Engineer: What is the target, and where does the binder sit?

Analyst: It is a ZP domain-containing protein from Robinsoniella, possibly just one domain of it. A 65-residue minibinder sits against its beta strands and neighbouring loops. Every structure and binding effect here is a model's informed guess, not a measurement.

Engineer: The target sequence is: MILPEGIEKGTAYNVVSVNLNTAECRHFNTELSFSCNILSMNARTRLKFQIFKQEKNQMMPLPLSSGCSYFRNDMVTESNVVTFSAIDCDSYSTPWINYSVFIEIMGQQTVGSVMITNPVLIAIVADSKKRNFVEGDINGQAD

The starting binder is: SERFRVWNAAKRESRYRTREELKEIAEQGKRRYIGYNVPDPDKLSDDQLVEMVEWFFKNIPRIDQ

This is the structural model for those sequences.
Amino acid sequence: MILPEGIEKGTAYNVVSVNLNTAECRHFNTELSFSCNILSMNARTRLKFQIFKQEKNQMMPLPLSSGCSYFRNDMVTESNVVTFSAIDCDSYSTPWINYSVFIEIMGQQTVGSVMITNPVLIAIVADSKKRNFVEGDINGQAD
Amino acid sequence: SERFRVWNAAKRESRYRTREELKEIAEQGKRRYIGYNVPDPDKLSDDQLVEMVEWFFKNIPRIDQ
């Protein structure tokens, strides 16, 4: 993915998405891990990576975390890795969930060439056997 | 024209806006949110349109330039 030079700030790009079929899950958590490479070629950029969740009945996606910032204030030629994770806890009976990573251009416009390569989003669903106190973790405390 | 109270979380303020103003803001958000499955503002109820605009203000703070 190549970010166009001179793009207006506040523009956000989908980097990678996964769609999970969760119709067979009742109560679960989803562990999310994202990584990519950023290749800057005589470039200056300020980016925010953000994971969004959207279920079938959601009109707008939900941000899962405060995001991950990648700020390069000086013109550079370099390659870096961006990685971060999130946990989406306490999901209930939904036929599918979309998780998407977006890059938002923050602050000043991107200058020079910025390429996002090898974007990977891993989503692992753990069918939660953890009971809230209502379903079975309420046991008598000793005494 | 009828006006709707719209919260701007980035500015911590509310402002009354017409449906037409809300649609214009929503169309700006759609143009800036590339690759996202965003509903057509023309097909939203007034309440849904307010929700969408509030979402754009929260997630793209400088959208109402």
């Amino acid at each position: 993915m190549i970010l166009p030079e001179g793009i207006e700030k506040g523009t956000a790009y989908n980097v990678v998405s996964v769609n999970l079929n969760t119709a067979e899950c009742r109560h679960f958590n989803t562990e999310l891990s994202f990584s990519c490479n950023i290749l800057s070629m005589n470039a200056r950029t300020r980016l925010k990576f953000q994971i969004f969740k959207q279920e079938k009945n959601q009109m707008m996606p939900l941000p899962l975390s405060s995001g991950c910032s990648y700020f390069r204030n000086d013109m550079v030629t370099e390659s870096n890795v961006v990685t971060f994770s999130a946990i989406d806890c306490d999901s209930y009976s939904t036929p599918w969930i979309n998780y998407s990573v977006f890059i938002e251009i923050m602050g000043q416009q991107t200058v020079g060439s910025v390429m996002i390569t090898n974007p990977v989003l891993i989503a692992i669903v753990a069918d939660s056997k953890k009971r809230n106190f209502v379903e079975g973790d309420i046991n008598g405390q000793a005494d | 024209s009828e006006r709707f109270r719209v919260w701007n979380a980035a500015k911590r303020e509310s402002r009354y806006r017409t449906r037409e103003e809300l649609k214009e803001i929503a169309e700006q958000g759609k143009r800036r949110y590339i690759g996202y499955n965003v509903p057509d503002p023309d097909k939203l109820s007034d309440d849904q349109l307010v929700e969408m605009v509030e979402w754009f203000f929260k997630n793209i703070p400088r959208i109402d330039q």

Each step is compared with the template, the best design so far. Does Ile34Leu with Asn59Leu bind more tightly or more loosely?

Analyst: More loosely, by prediction. Binder Ile34 pairs its backbone with target Ala12 and Asn14 and rests against Tyr13, while binder Asn59 only grazes the target. The variant has no reliable placement, so contacts cannot explain the loss.

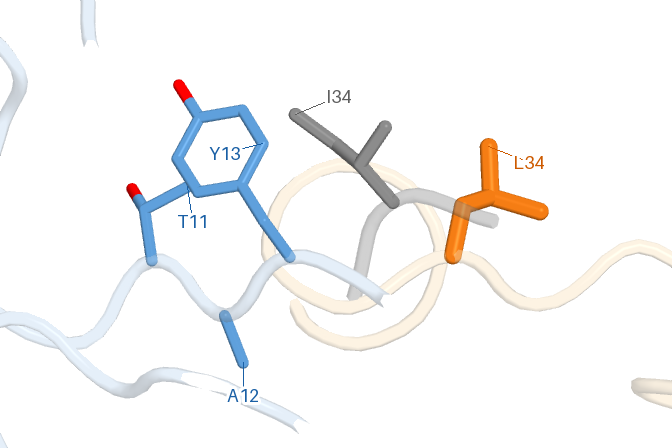
Ile34Leu, overlaid on the template's pose near target Thr11, Ala12 and Tyr13, with the old side chain gray, the new orange and the target blue. These views use one predicted model apiece and draw its polar contacts as dashes; only those that persist from model to model count as bonds in the text.

Engineer: Would you keep or drop Pro39Val with Gln48Glu?

Analyst: Drop it; predicted binding suffers. Binder Pro39, in a loop, and Gln48, in the second helix, both lean on target Met59. Losing proline's rigidity might matter, but the variant's pose is uncertain and the substitutions come together.

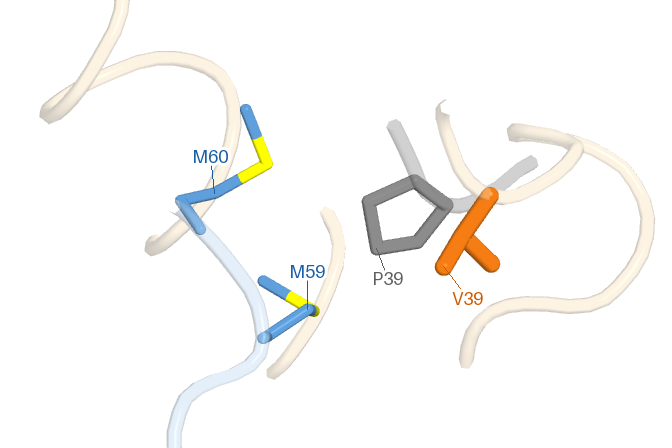
Pro39Val beside target Met59 and Met60.

Engineer: What happens with Arg32Leu and Gly35Ser?

Analyst: Modelled binding decreases. Arg32, in the binder's first helix, forms a salt bridge with target Glu8, which leucine cannot do. Binder Gly35 skims target Asn14 and Phe102. Without a dependable new pose, the cause stays open.

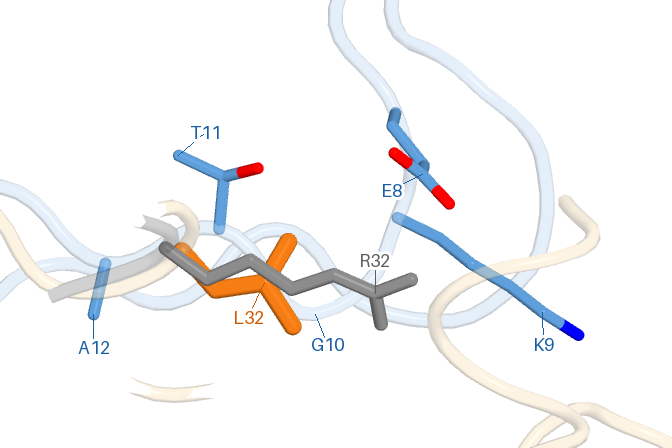
Arg32Leu, overlaid on the template's pose near target Glu8 through Ala12.

Engineer: Does Ile34Val with Leu44Arg gain or lose affinity?

Analyst: Neither, as computed. Val34 retains the backbone pairing and the contact with target Tyr13. Binder loop position 44 largely lets go of target Met59, but binder Met52 picks it up, perhaps compensating. After a tie, the template stays unchanged.

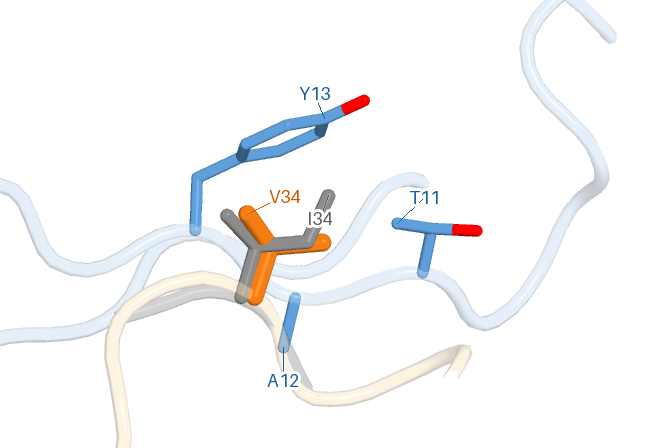
Ile34Val beside target Thr11, Ala12 and Tyr13.

Engineer: Is Arg32Lys with Ile60Leu tighter or looser?

Analyst: It is predicted to bind about as well. Lysine preserves the positive charge and the bridge to target Glu8. In the loop after the binder's second helix, Leu60 only brushes the target, as isoleucine does.

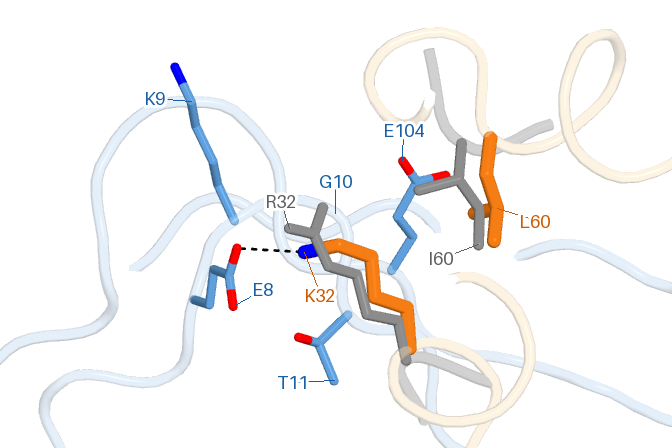
Arg32Lys and Ile60Leu near target Glu8, Gly10 and Glu104.

Engineer: Keep or drop Asn59Tyr with Ile60Phe?

Analyst: Keep it; predicted binding improves, making this the template. Both positions go from glancing contact to real packing: Tyr59 against target Phe52, Leu62 and Pro63, and Phe60 against target Ala12, Phe52 and Glu104. Binder Tyr33 meanwhile leaves Phe52. The rings plausibly cover this mostly hydrophobic patch better, though neither can take sole credit.

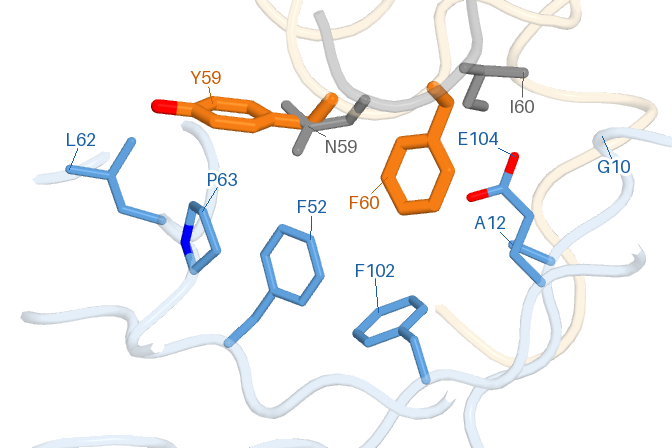
Asn59Tyr and Ile60Phe among target Ala12, Phe52, Leu62, Pro63 and Glu104.

Engineer: What does Arg62Phe do?

Analyst: Computed binding stays put. This binder loop residue keeps target Gly10 but gives up Met106 and a salt bridge to Glu104. That bridge may be worth little, as is common where water competes for charges.

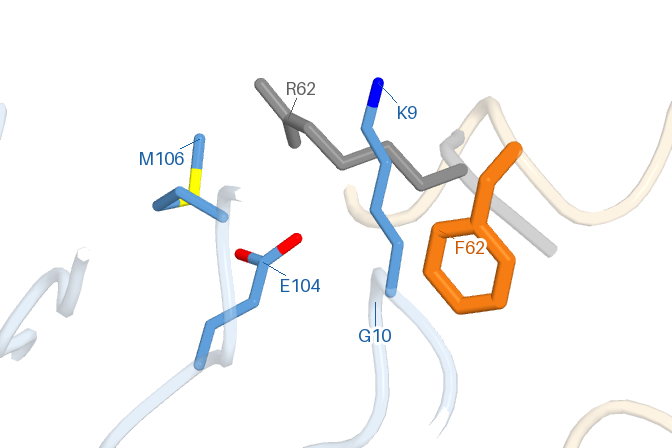
Arg62Phe near target Lys9, Gly10, Glu104 and Met106.

Engineer: Does Tyr33Leu gain or lose affinity?

Analyst: It gains a great deal of predicted affinity and becomes the template. Tyrosine touches target Ala12 and Phe102, leucine only Phe102, but its loop neighbours engage. Binder Gly35 hydrogen-bonds to target Asn14, binder Tyr36 reaches target Ser100, and binder Val38 replaces Pro39 against target Met60. The smaller side chain probably lets the loop settle closer.

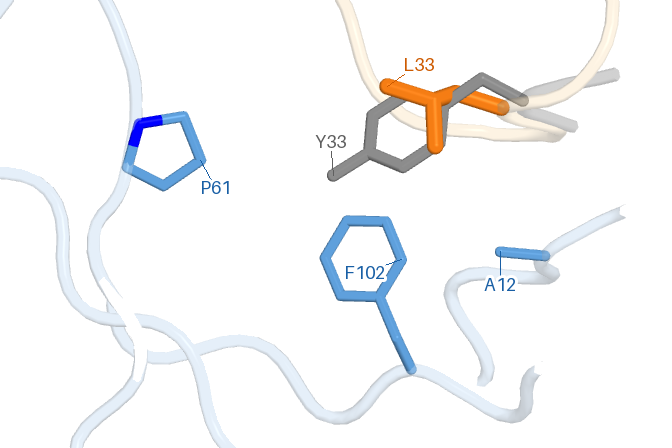
Tyr33Leu beside target Ala12, Pro61 and Phe102.

Engineer: Is Tyr36Gly with Gln65Asp tighter or looser?

Analyst: Looser, in the prediction. Binder Tyr36 lies against target Asn14, Pro61, Ser100 and Phe102 and hydrogen-bonds to Gln54; glycine retains almost none of that. The binder's last residue also loses its hydrogen bond to target Lys9. The missing ring seems the likelier cause, but it is not isolated.

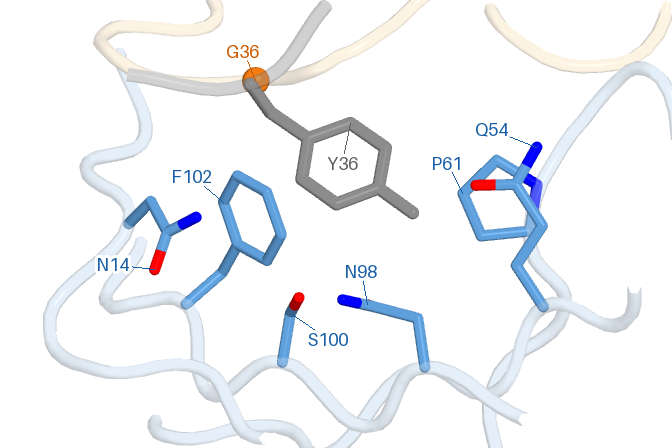
Tyr36Gly among target Asn14, Gln54, Pro61, Ser100 and Phe102.

Engineer: Would you keep Leu33Ile with Asp64Phe?

Analyst: Yes; modelled binding improves, and both carry forward. Ile33 touches target Phe102 more lightly than leucine, and binder position 64 has no lasting contact before or after, so direct contacts explain little. Binder Arg32 gains hydrogen bonds to target Thr11 and the backbone of Glu8 and Lys9, which may outweigh some lost packing on Met59 and Met60.

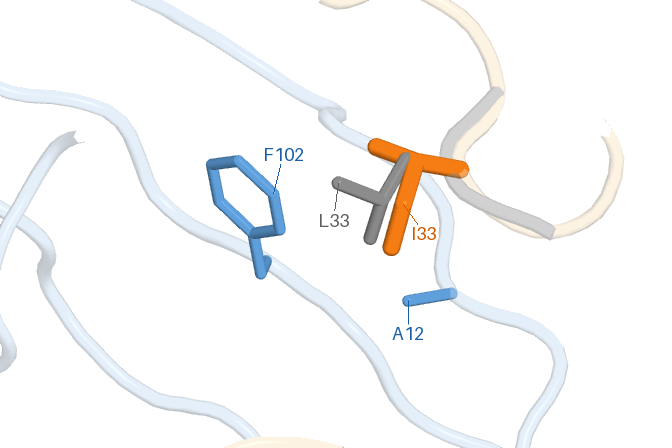
Leu33Ile beside target Ala12 and Phe102.

Engineer: What happens with Glu51Asp and Tyr59Gln?

Analyst: Expected binding holds level. On the binder's second helix, the shorter Asp51 hardly reaches target Met59, while Gln59 keeps target Phe52 and Pro63 but loses Leu62. Position 59 apparently can manage without a ring.

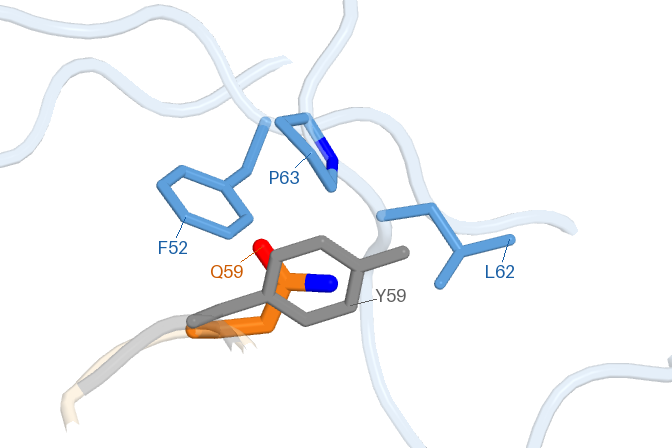
Tyr59Gln beside target Phe52, Leu62 and Pro63.

Engineer: Does Gln48Met with Glu51Asp gain or lose?

Analyst: Predicted affinity does neither. Met48 meets target Met59 as glutamine does, Asp51 again falls short, and binder Val38 and Met52 add contacts with the target's methionine pair. This patch seems to accept several arrangements.

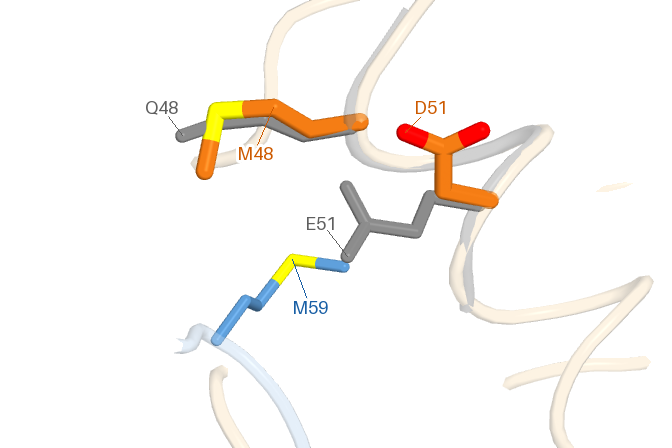
Gln48Met and Glu51Asp around target Met59.

Engineer: Is Ser1Pro with Arg62Lys tighter or looser?

Analyst: About the same, as modelled. The binder's first residue has no stable contact either way. Lys62 stays against target Lys9 and Met106, shedding both the attraction to Glu104 and the repulsion from Lys48, which might cancel.

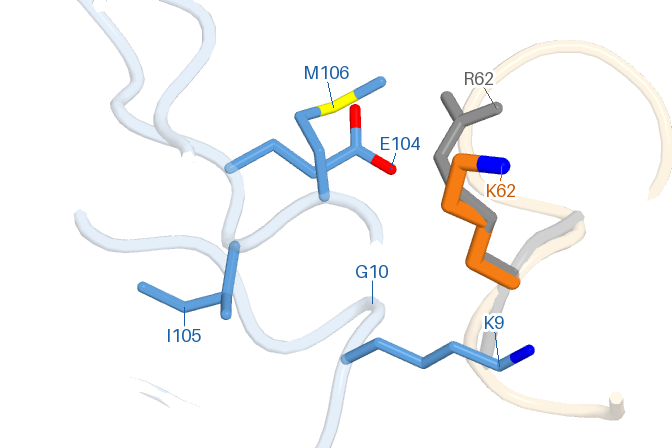
Arg62Lys near target Lys9, Glu104 and Met106.

Engineer: Keep or drop Arg32Asn with Gly35Asn?

Analyst: Either way; computed binding doesn't shift. Asn32 loses the bridge to target Glu8 but keeps hydrogen bonds with Thr11 and Ala12, and Asn35 adds one to the backbone of target Asn14. The charge looks dispensable, at least in this pairing.

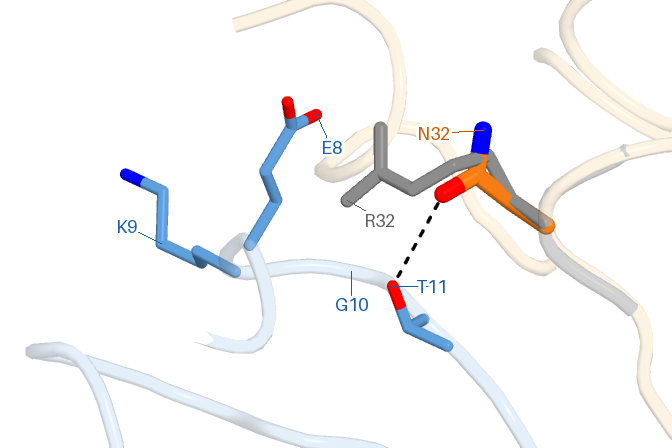
Arg32Asn near target Glu8 through Thr11.

Engineer: What do Trp55Gln and Tyr59Met do?

Analyst: Predicted binding falls sharply. Trp55, on the binder's second helix, spans target Phe52, Met60 and Pro61 and hydrogen-bonds to Pro61's backbone. Glutamine finds other backbone partners but leaves Phe52 and Pro61. The binder's new Met59 trades target Leu62 and Pro63 for Pro61 and Phe102, and binder Arg32 loses hydrogen bonds. Since position 59 tolerates glutamine, losing tryptophan's broad ring is the main suspect, though methionine could contribute.

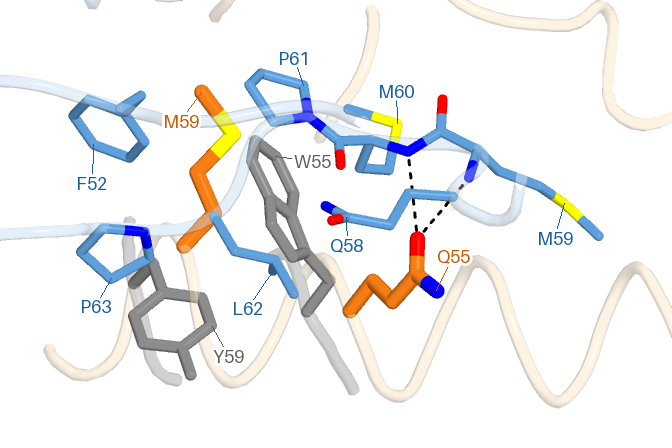
Trp55Gln and Tyr59Met against target Phe52 and Gln58 through Pro63.

Engineer: Does Gln48Glu alone gain or lose affinity?

Analyst: Neither is predicted. Glutamate, similar in size, still rests on target Met59. That points toward Pro39Val in the earlier paired loss, although the template has since changed.

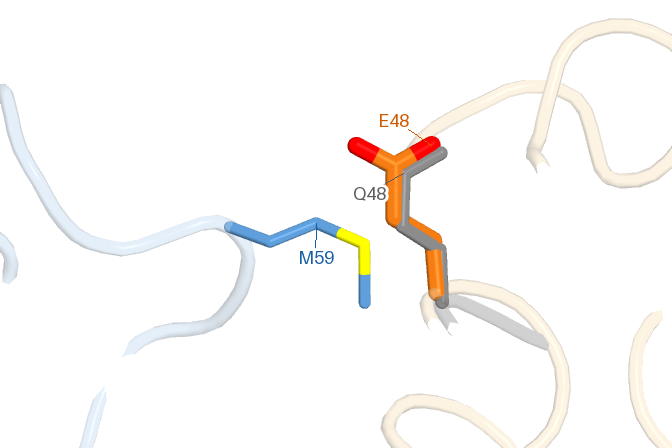
Gln48Glu beside target Met59.

Engineer: Is Ile34Leu with Gln48Met tighter or looser?

Analyst: It is expected to bind about equally. Leu34 preserves the backbone pairing and the contact with target Tyr13, and Met48 stays on target Met59. The first step's loss may therefore reflect Asn59Leu, or a less forgiving template.

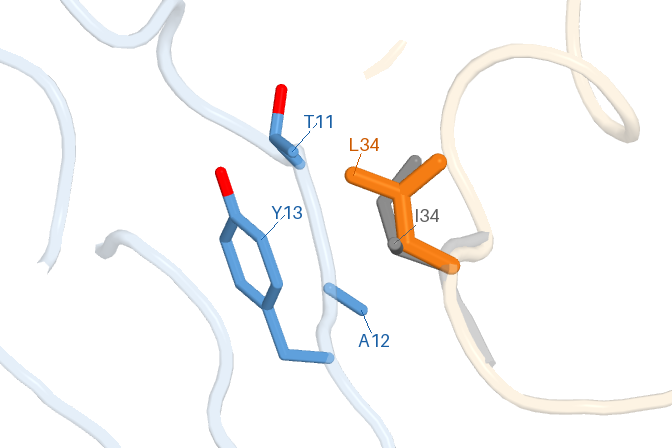
Ile34Leu beside target Thr11, Ala12 and Tyr13.

Engineer: Which design comes out best?

Analyst: The one carrying Tyr33Ile, Asn59Tyr, Ile60Phe and Asp64Phe. It is predicted to bind far better than the start, with a confidently modelled interface.

Its sequence is: SERFRVWNAAKRESRYRTREELKEIAEQGKRRIIGYNVPDPDKLSDDQLVEMVEWFFKYFPRIFQ

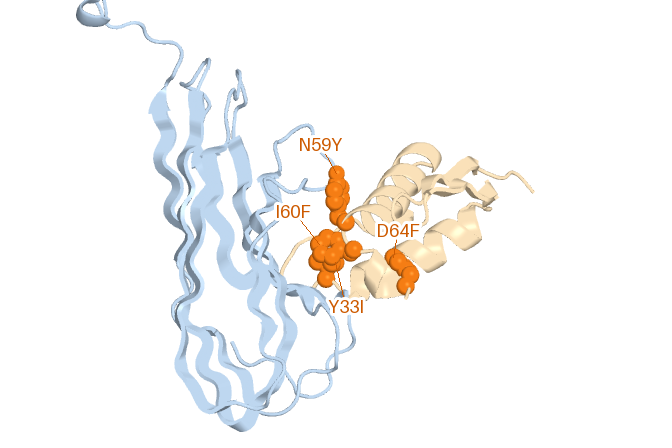
The whole final complex, with the target pale blue, the binder pale orange and side chains that differ from the start as orange spheres.

Engineer: What does this target want from a binder?

Analyst: The predictions favor backbone hydrogen bonds from binder positions 32, 34 and 35 to target Ala12 and Asn14. Along that stretch they prefer a hydrogen-bonding or positive side chain at 32, isoleucine or leucine at 33, an aliphatic residue at 34 and tyrosine at 36. Over the hydrophobic surface around target Phe52, they favor binder Trp55 and Phe60, with tyrosine or glutamine at 59. Binder positions 44, 48, 51 and 62 accept some variety.

They argue against tyrosine at 33 and, less certainly because those substitutions come paired, against removing the rings at 36 and 55, replacing Pro39 or putting leucine at 32 or 59.